Sixteen Mutations at the Interface of a Two-Helix Minibinder

The target is a GP-PDE domain-containing protein from Saprospiraceae bacterium, in the form of this sequence: MKLIANQITNLTDARYFAARGLDGLIFDLEKMDPKEVLAIVEWIAGPDIIIHTNQPESLDAAVASIAKAIWTNTTGWSLPVTTYRSWSKLLSAPSEDPTAWIVSEDNWDEFVQSKQYGSPVILWLNYPDTKWLNEAGTHSLWALMIDGGEEELTGIKSFEDYDDFIDAWEELVAE
The binder is a minibinder of 77 residues, and its starting sequence is: MSEEERRRRRRRRKRRFIRRLLRLGDAAAGLPSGAARRSFKENLRAAVAAFASGGIDEDEYERLIEKLEEEIERLRR

This is the structural model for those sequences.
């Protein structure tokens, strides 16, 4: 089972998750300039680079060249790329299935009830809670996704909760 | 010694290496732009990749990190 870090906004978090051996990092172009993303990516190696964008057809060419996958719900674009898509009961089915569904924790019960198991599933957690490692195993999830921290708002940077979650994830996948 | 205690020791050592890598990155980001910063950045990027892959043993990794820590201190003076 893969582990992905979402909402990467700074170099320290990108380096932390890369050093922990996470499988992917998500950069949101609604929050960051393409130049900021490229500058961060130059410091890291290992994780797949995933770009979250509402405008995949307008994607900066340098960013497109480093992107392994695009997370978008925008339809009608023609580029043949690996695509992740948010799942919601309220959204119309796309004409083509995504490479994986991103299902929020809040939509999880509805997704399970829908019995839509045709594509791989990424479960997007509200918090890096180790209880979800058991749930992920039960449903054979392709990946879990956790958000990057906002501890800079308090003036204190801590990775302790991430360390606990990632240690538990590492033990699970080492089996 | 118990298996649980061995696992706890490995986790503590791994967390320590990661904190040292983070401090090296922060220090390197504070260097003036130029060849020394670019060279150190590439060395640090390679060390992170080697650590994440598990491609070298822990004693060799300790020596690599110590070397990078010495180099960054020279560059900051």

The binder meets the target through two helices. Helix 1 carries arginines and lysines toward an acidic target helix containing Asp163, Asp164, Asp167, Glu170 and Glu171. Its later part, with Ile18, Leu22, Asp26 and Ala28, reaches target Tyr16, Arg15 and Trp43. Helix 2 lies over a second patch, where Lys41 and Arg45 meet target Glu42, Trp43 and Ile44, and Val48 rests against target Ala18 and Ala19.

All structures and binding effects here are computed, and none has been tested by experiment. Each candidate is compared with the running best, which at first is the starting design.

1. The first candidate carries the mutation arginine 45 to glutamate, on helix 2. Arg45 lies against target Trp43 and Ile44, and its side chain hydrogen-bonds to the backbone of Ile44. The calculation strongly disfavors the change, and the starting design stays the running best. The model gives no reliable placement for Glu45. A likely reason is charge: arginine's positive group is replaced by a negative one close to target Glu42.

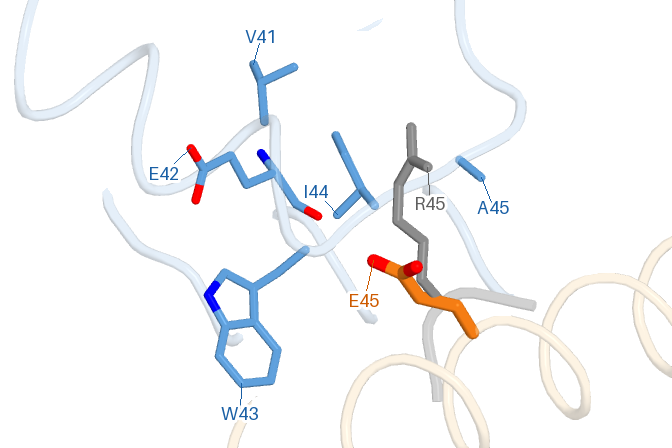
Arginine 45 to glutamate, with the old side chain in gray, the new one in orange and target residues Val41, Glu42, Trp43, Ile44 and Ala45 in blue. Here and below, any dashes link polar atoms that lie close in one sampled model; the text goes by what most predictions agree on, which may be fewer bonds.

2. Next, lysine 14 to glutamate, on helix 1. Lys14 forms a salt bridge with target Glu170, although it also sits near the like charge of target Arg20. The predicted effect is strongly negative, so the mutation is dropped. Glu14 has no dependable modeled position. The reversed charge probably faces repulsion from Glu170, and any relief near Arg20 does not appear to make up for it.

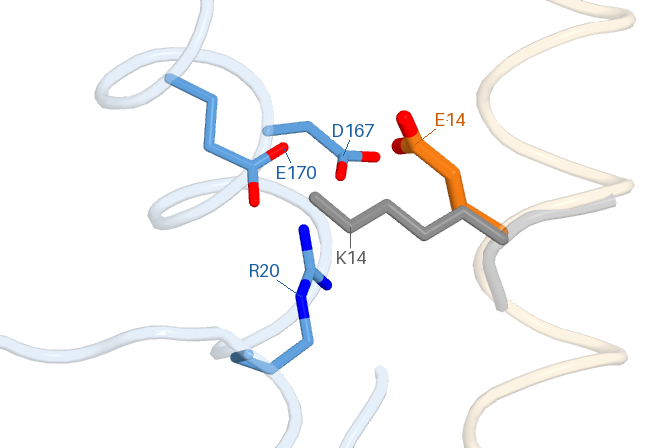
Lysine 14 to glutamate, laid onto the earlier design's pose, with target residues Arg20, Asp167 and Glu170.

3. This candidate changes arginine 19 to lysine, also on helix 1. Arg19 makes a salt bridge with target Asp163. The mutation is disfavored by the calculation, by a plain margin, and the running best is unchanged. The model is unsure where Lys19 goes. Since both residues are positive, charge alone cannot explain the result; arginine's larger charged group may suit this spot better.

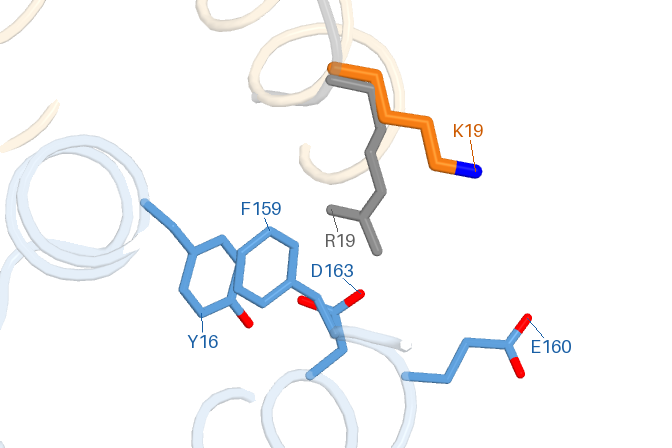
Arginine 19 to lysine, with target residues Tyr16, Phe159, Glu160 and Asp163.

4. Here arginine 7 becomes histidine, near the start of helix 1. Arg7 makes only marginal contact with target Glu171. Even so, the predicted effect is strongly negative, and Arg7 is kept. His7 cannot be placed with confidence. Histidine is mostly uncharged at neutral pH, so the binder may lose some attraction to the acidic helix.

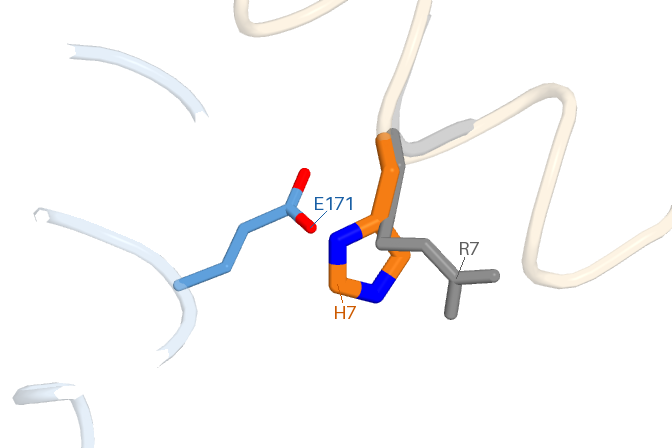
Arginine 7 to histidine, with target residue Glu171.

5. The mutation is valine 48 to isoleucine, on helix 2. Val48 packs against target Ala18 and Ala19. This time the predicted effect is strongly positive, and the candidate becomes the running best. Ile48 keeps both alanine contacts and adds target Arg15, while binder Arg37 now rests on target Trp43. Two contacts with target Arg15 disappear: the backbone hydrogen bond from Leu22 and the salt bridge from Asp26. The slightly larger greasy side chain probably fills the space beside the alanines better.

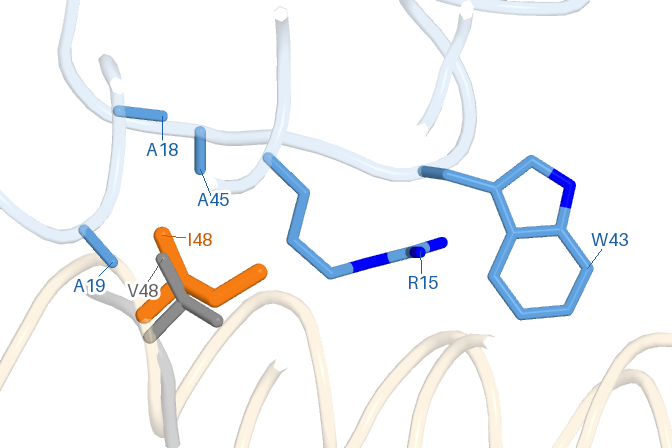
Valine 48 to isoleucine, with target residues Arg15, Ala18, Ala19, Trp43 and Ala45.

6. With Ile48 in place, alanine 29 is changed to glutamate near the end of helix 1. Ala29 has no lasting contact with the target. The calculation is neutral, and the mutation is not carried forward. Glu29 does reach target Trp43, the two lost Arg15 contacts return, and Ile48 touches target Ala45. Against that, Arg37 and Leu44 leave Trp43, and Arg45 loses a hydrogen bond to the backbone of target Glu42. Gains and losses may simply offset one another.

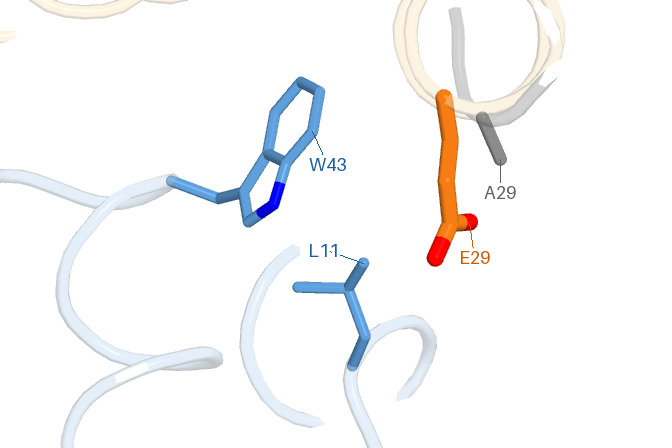
Alanine 29 to glutamate, with target residues Leu11 and Trp43.

7. Leucine 44 to tryptophan enlarges a helix 2 side chain that packs on target Trp43. The mutation is plainly disfavored, and Leu44 remains. Trp44 touches both Trp43 and Arg15 of the target, and Gly25, Asp26 and Phe40 gain contacts as well. However, Arg37 comes away from Trp43, Arg45 from Ile44 and Ile48 from Arg15. The bulky ring system may disturb its neighbors, though the contacts alone do not settle the matter.

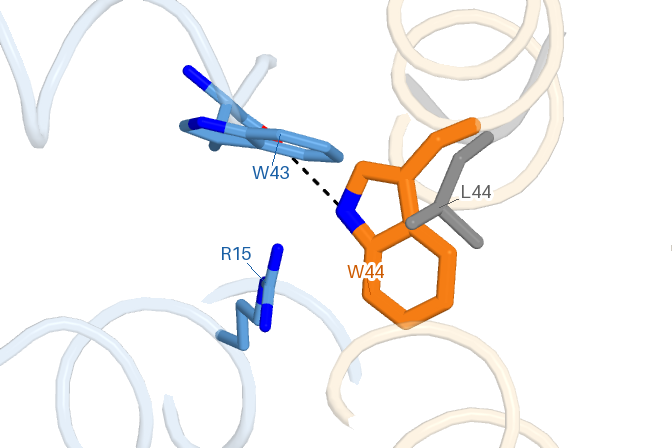
Leucine 44 to tryptophan, with target residues Arg15 and Trp43.

8. Glycine 25 to alanine adds a single methyl group to helix 1. Gly25 only grazes target Arg15. The calculation strongly disfavors the change, which is set aside. No trustworthy position emerges for Ala25, so contacts offer little explanation; perhaps there is no room here even for a methyl group.

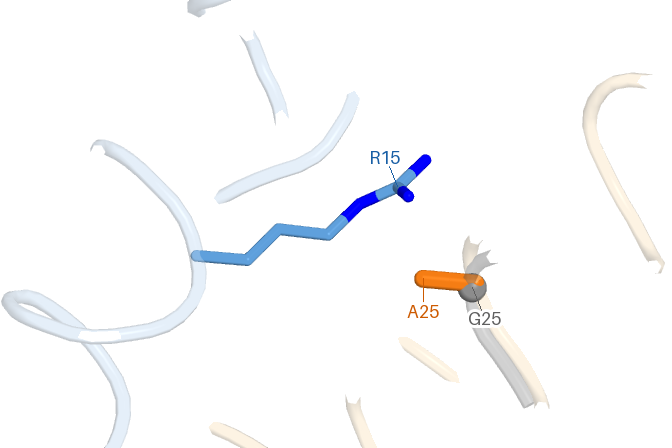
Glycine 25 to alanine, with target residue Arg15.

9. Position 7 is revisited, now with arginine 7 to glutamine. As before, Arg7 lies at the fringe of the interface, by target Glu171. The predicted effect is strongly negative, and arginine stays. Gln7 keeps no lasting contact with the target. Glutamine is polar but uncharged, so this result, like that for histidine, fits a role for positive charge near the acidic helix.

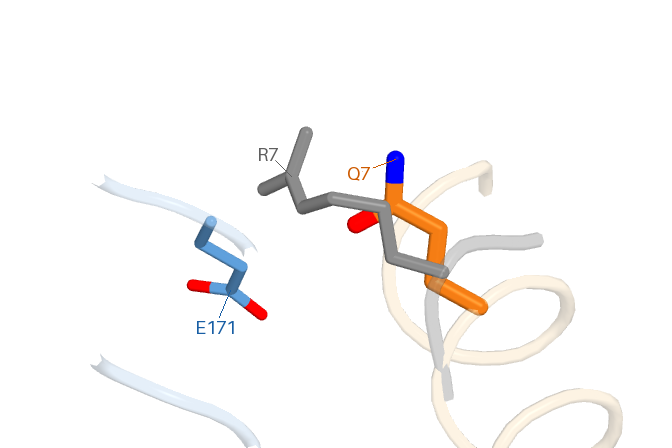
Arginine 7 to glutamine, with target residue Glu171.

10. Arginine 19 to lysine is tried again, this time alongside Ile48. Arg19 still holds its salt bridge with target Asp163. The mutation is again disfavored by the calculation, now strongly, and is rejected. Lys19 makes no stable contact with the target. Once more the positive charge is kept but the result is poor, which suggests that arginine's larger charged group matters.

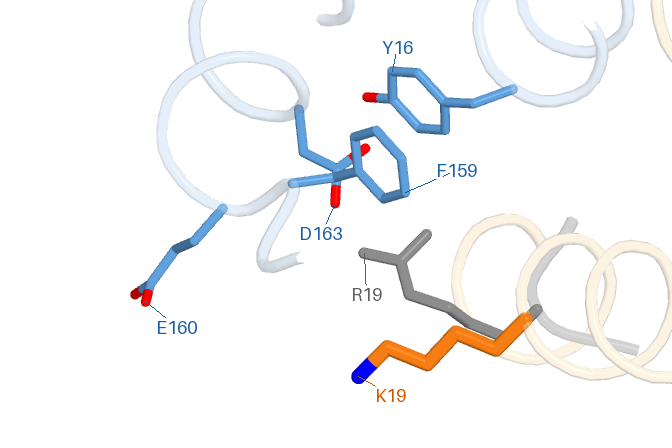
Arginine 19 to lysine in the later design, with target residues Tyr16, Phe159, Glu160 and Asp163.

11. Alanine 46 to glutamate alters a helix 2 residue that does not touch the target. The predicted effect is positive, by a plain margin, and the candidate becomes the running best, now with Ile48 and Glu46. Glu46 makes no target contact either. The one recorded gain is elsewhere, where Arg19 packs on target Phe159. The contacts do not show how the mutation would bring this about.

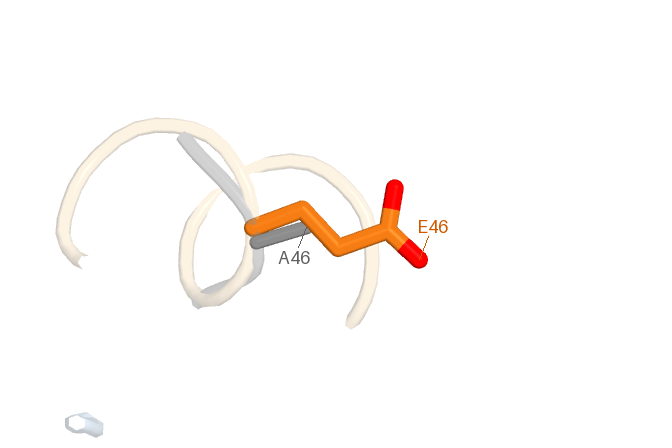
Alanine 46 to glutamate, with no target residue close enough to be drawn.

12. Alanine 28 to methionine places a longer side chain near the end of helix 1. Ala28 packs on target Trp43. The calculation strongly disfavors the mutation, and alanine is retained. Met28 keeps Trp43 and adds target Leu11, but Arg19 loses its contact with Phe159. More contact at the mutated position is evidently not enough; the added bulk may fit poorly.

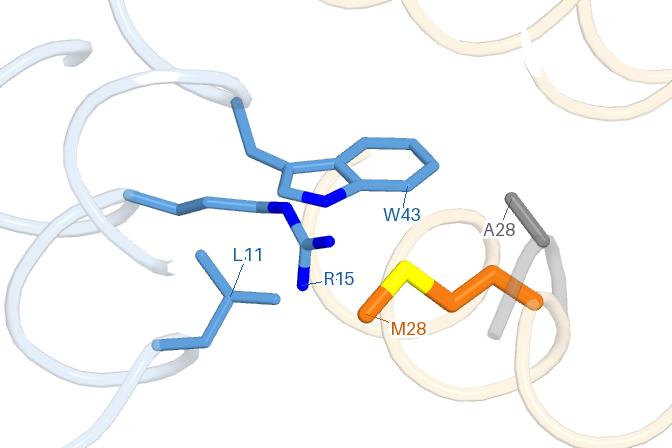
Alanine 28 to methionine, with target residues Leu11, Arg15 and Trp43.

13. Arginine 12 to leucine replaces a charged helix 1 residue that has no lasting contact with the target. The mutation is favored by the calculation, plainly, and Leu12 joins Ile48 and Glu46 in the running best. Leu12 does not touch the target. Elsewhere, Asp26 regains its salt bridge with target Arg15, Leu44 packs on that same arginine, and the backbones of binder Ala52 and target Ala19 hydrogen-bond. Why a residue away from the interface has this effect is not clear from the contacts.

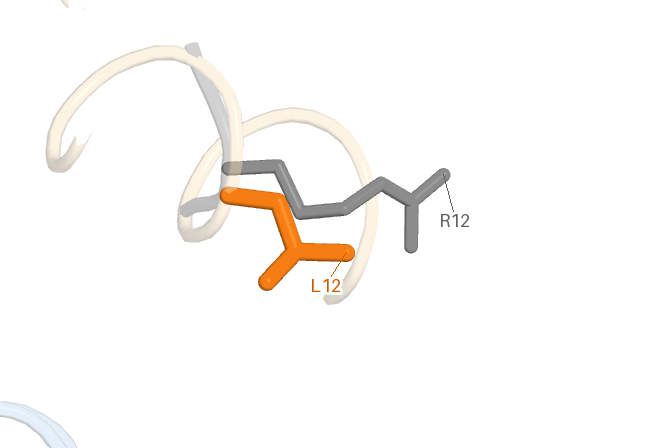
Arginine 12 to leucine, with no target residue close enough to be drawn.

14. Aspartate 26 to glutamine removes a negative charge from helix 1. Asp26 hydrogen-bonds to target Thr12 and forms a salt bridge with target Arg15. The predicted effect is strongly negative, and Asp26 is kept. Gln26 merely brushes Arg15. Arg7 gains a salt bridge with target Glu171, but contacts made by Arg19, Leu44 and Ala52 are lost. Being uncharged, glutamine cannot replace the salt bridge to Arg15.

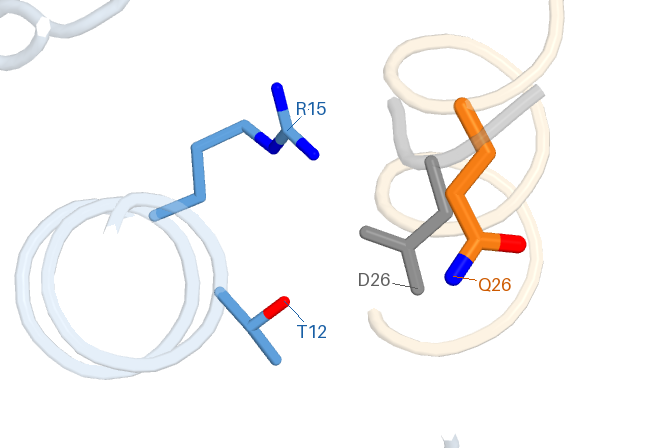
Aspartate 26 to glutamine, with target residues Thr12 and Arg15.

15. Arginine 45 to methionine returns to helix 2. In the running best, Arg45 hydrogen-bonds to the backbone of target Val41, Glu42 and Ile44, and packs on Trp43, Ile44 and Ala45. The calculation strongly disfavors the mutation, and arginine remains. Met45 still packs on Glu42, Trp43 and Ile44, but has no hydrogen bonds there. Packing without arginine's polar, charged group seems insufficient, which also agrees with the result for glutamate.

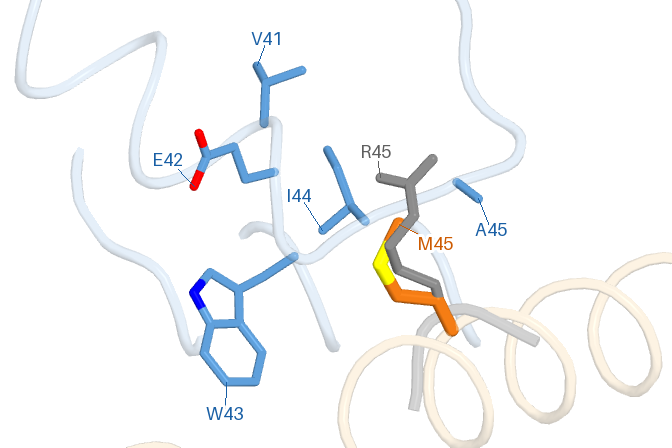
Arginine 45 to methionine, with target residues Val41, Glu42, Trp43, Ile44 and Ala45.

16. The last candidate changes arginine 38 to glutamate, on helix 2, at a position without lasting target contact. The predicted effect is close to nil, and the mutation is not adopted. Glu38 also stays clear of the target, while Asp26 loses its salt bridge with target Arg15 and Leu44 its packing there. Those losses might be expected to hurt, so the contacts do not explain the neutral result.

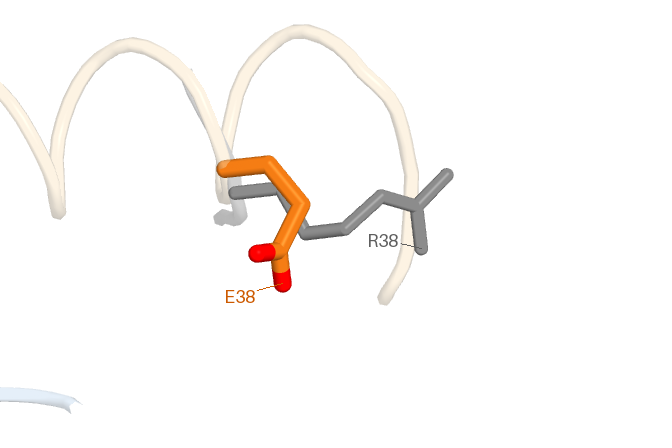
Arginine 38 to glutamate, with no target residue close enough to be drawn.

The overall best is therefore the design from candidate 13, with isoleucine 48, glutamate 46 and leucine 12. The calculation strongly favors it over the start, and its modeled interface is confident. Its sequence is: MSEEERRRRRRLRKRRFIRRLLRLGDAAAGLPSGAARRSFKENLREAIAAFASGGIDEDEYERLIEKLEEEIERLRR

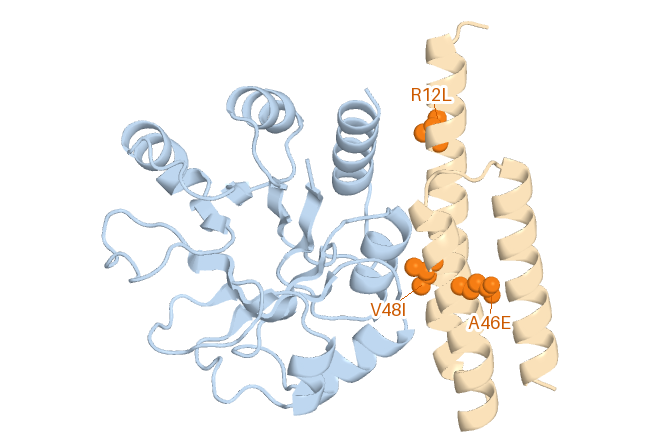
The whole final complex, with the target in pale blue, the binder in pale orange and the side chains that differ from the start as orange spheres.

What this target wants from a binder, as far as the predictions go, is a basic face on helix 1 and a closely fitted helix 2. Along the acidic target helix they favor positive side chains: lysine rather than glutamate at 14, and arginine at 7 and 19, where lysine was not an adequate substitute at 19. Arg11 and Arg15 make similar salt bridges but were never varied. Near target Arg15 the need reverses, and a negative residue, Asp26, is favored over neutral glutamine.

Around target Trp43, the predictions favor arginine at 45, which combines packing with hydrogen bonds to the target's backbone, and modest side chains at 28 and 44. Beside target Ala18 and Ala19, isoleucine at 48 is favored over valine. What to avoid is reversed or lost charge at the salt bridges, and added bulk at 25, 28 and 44; extra contacts did not rescue the larger residues at 28 and 44. Finally, positions away from the interface can matter: Glu46 and Leu12 are each favored without touching the target, for reasons the contacts leave open, while glutamate at 29 or 38 changes little.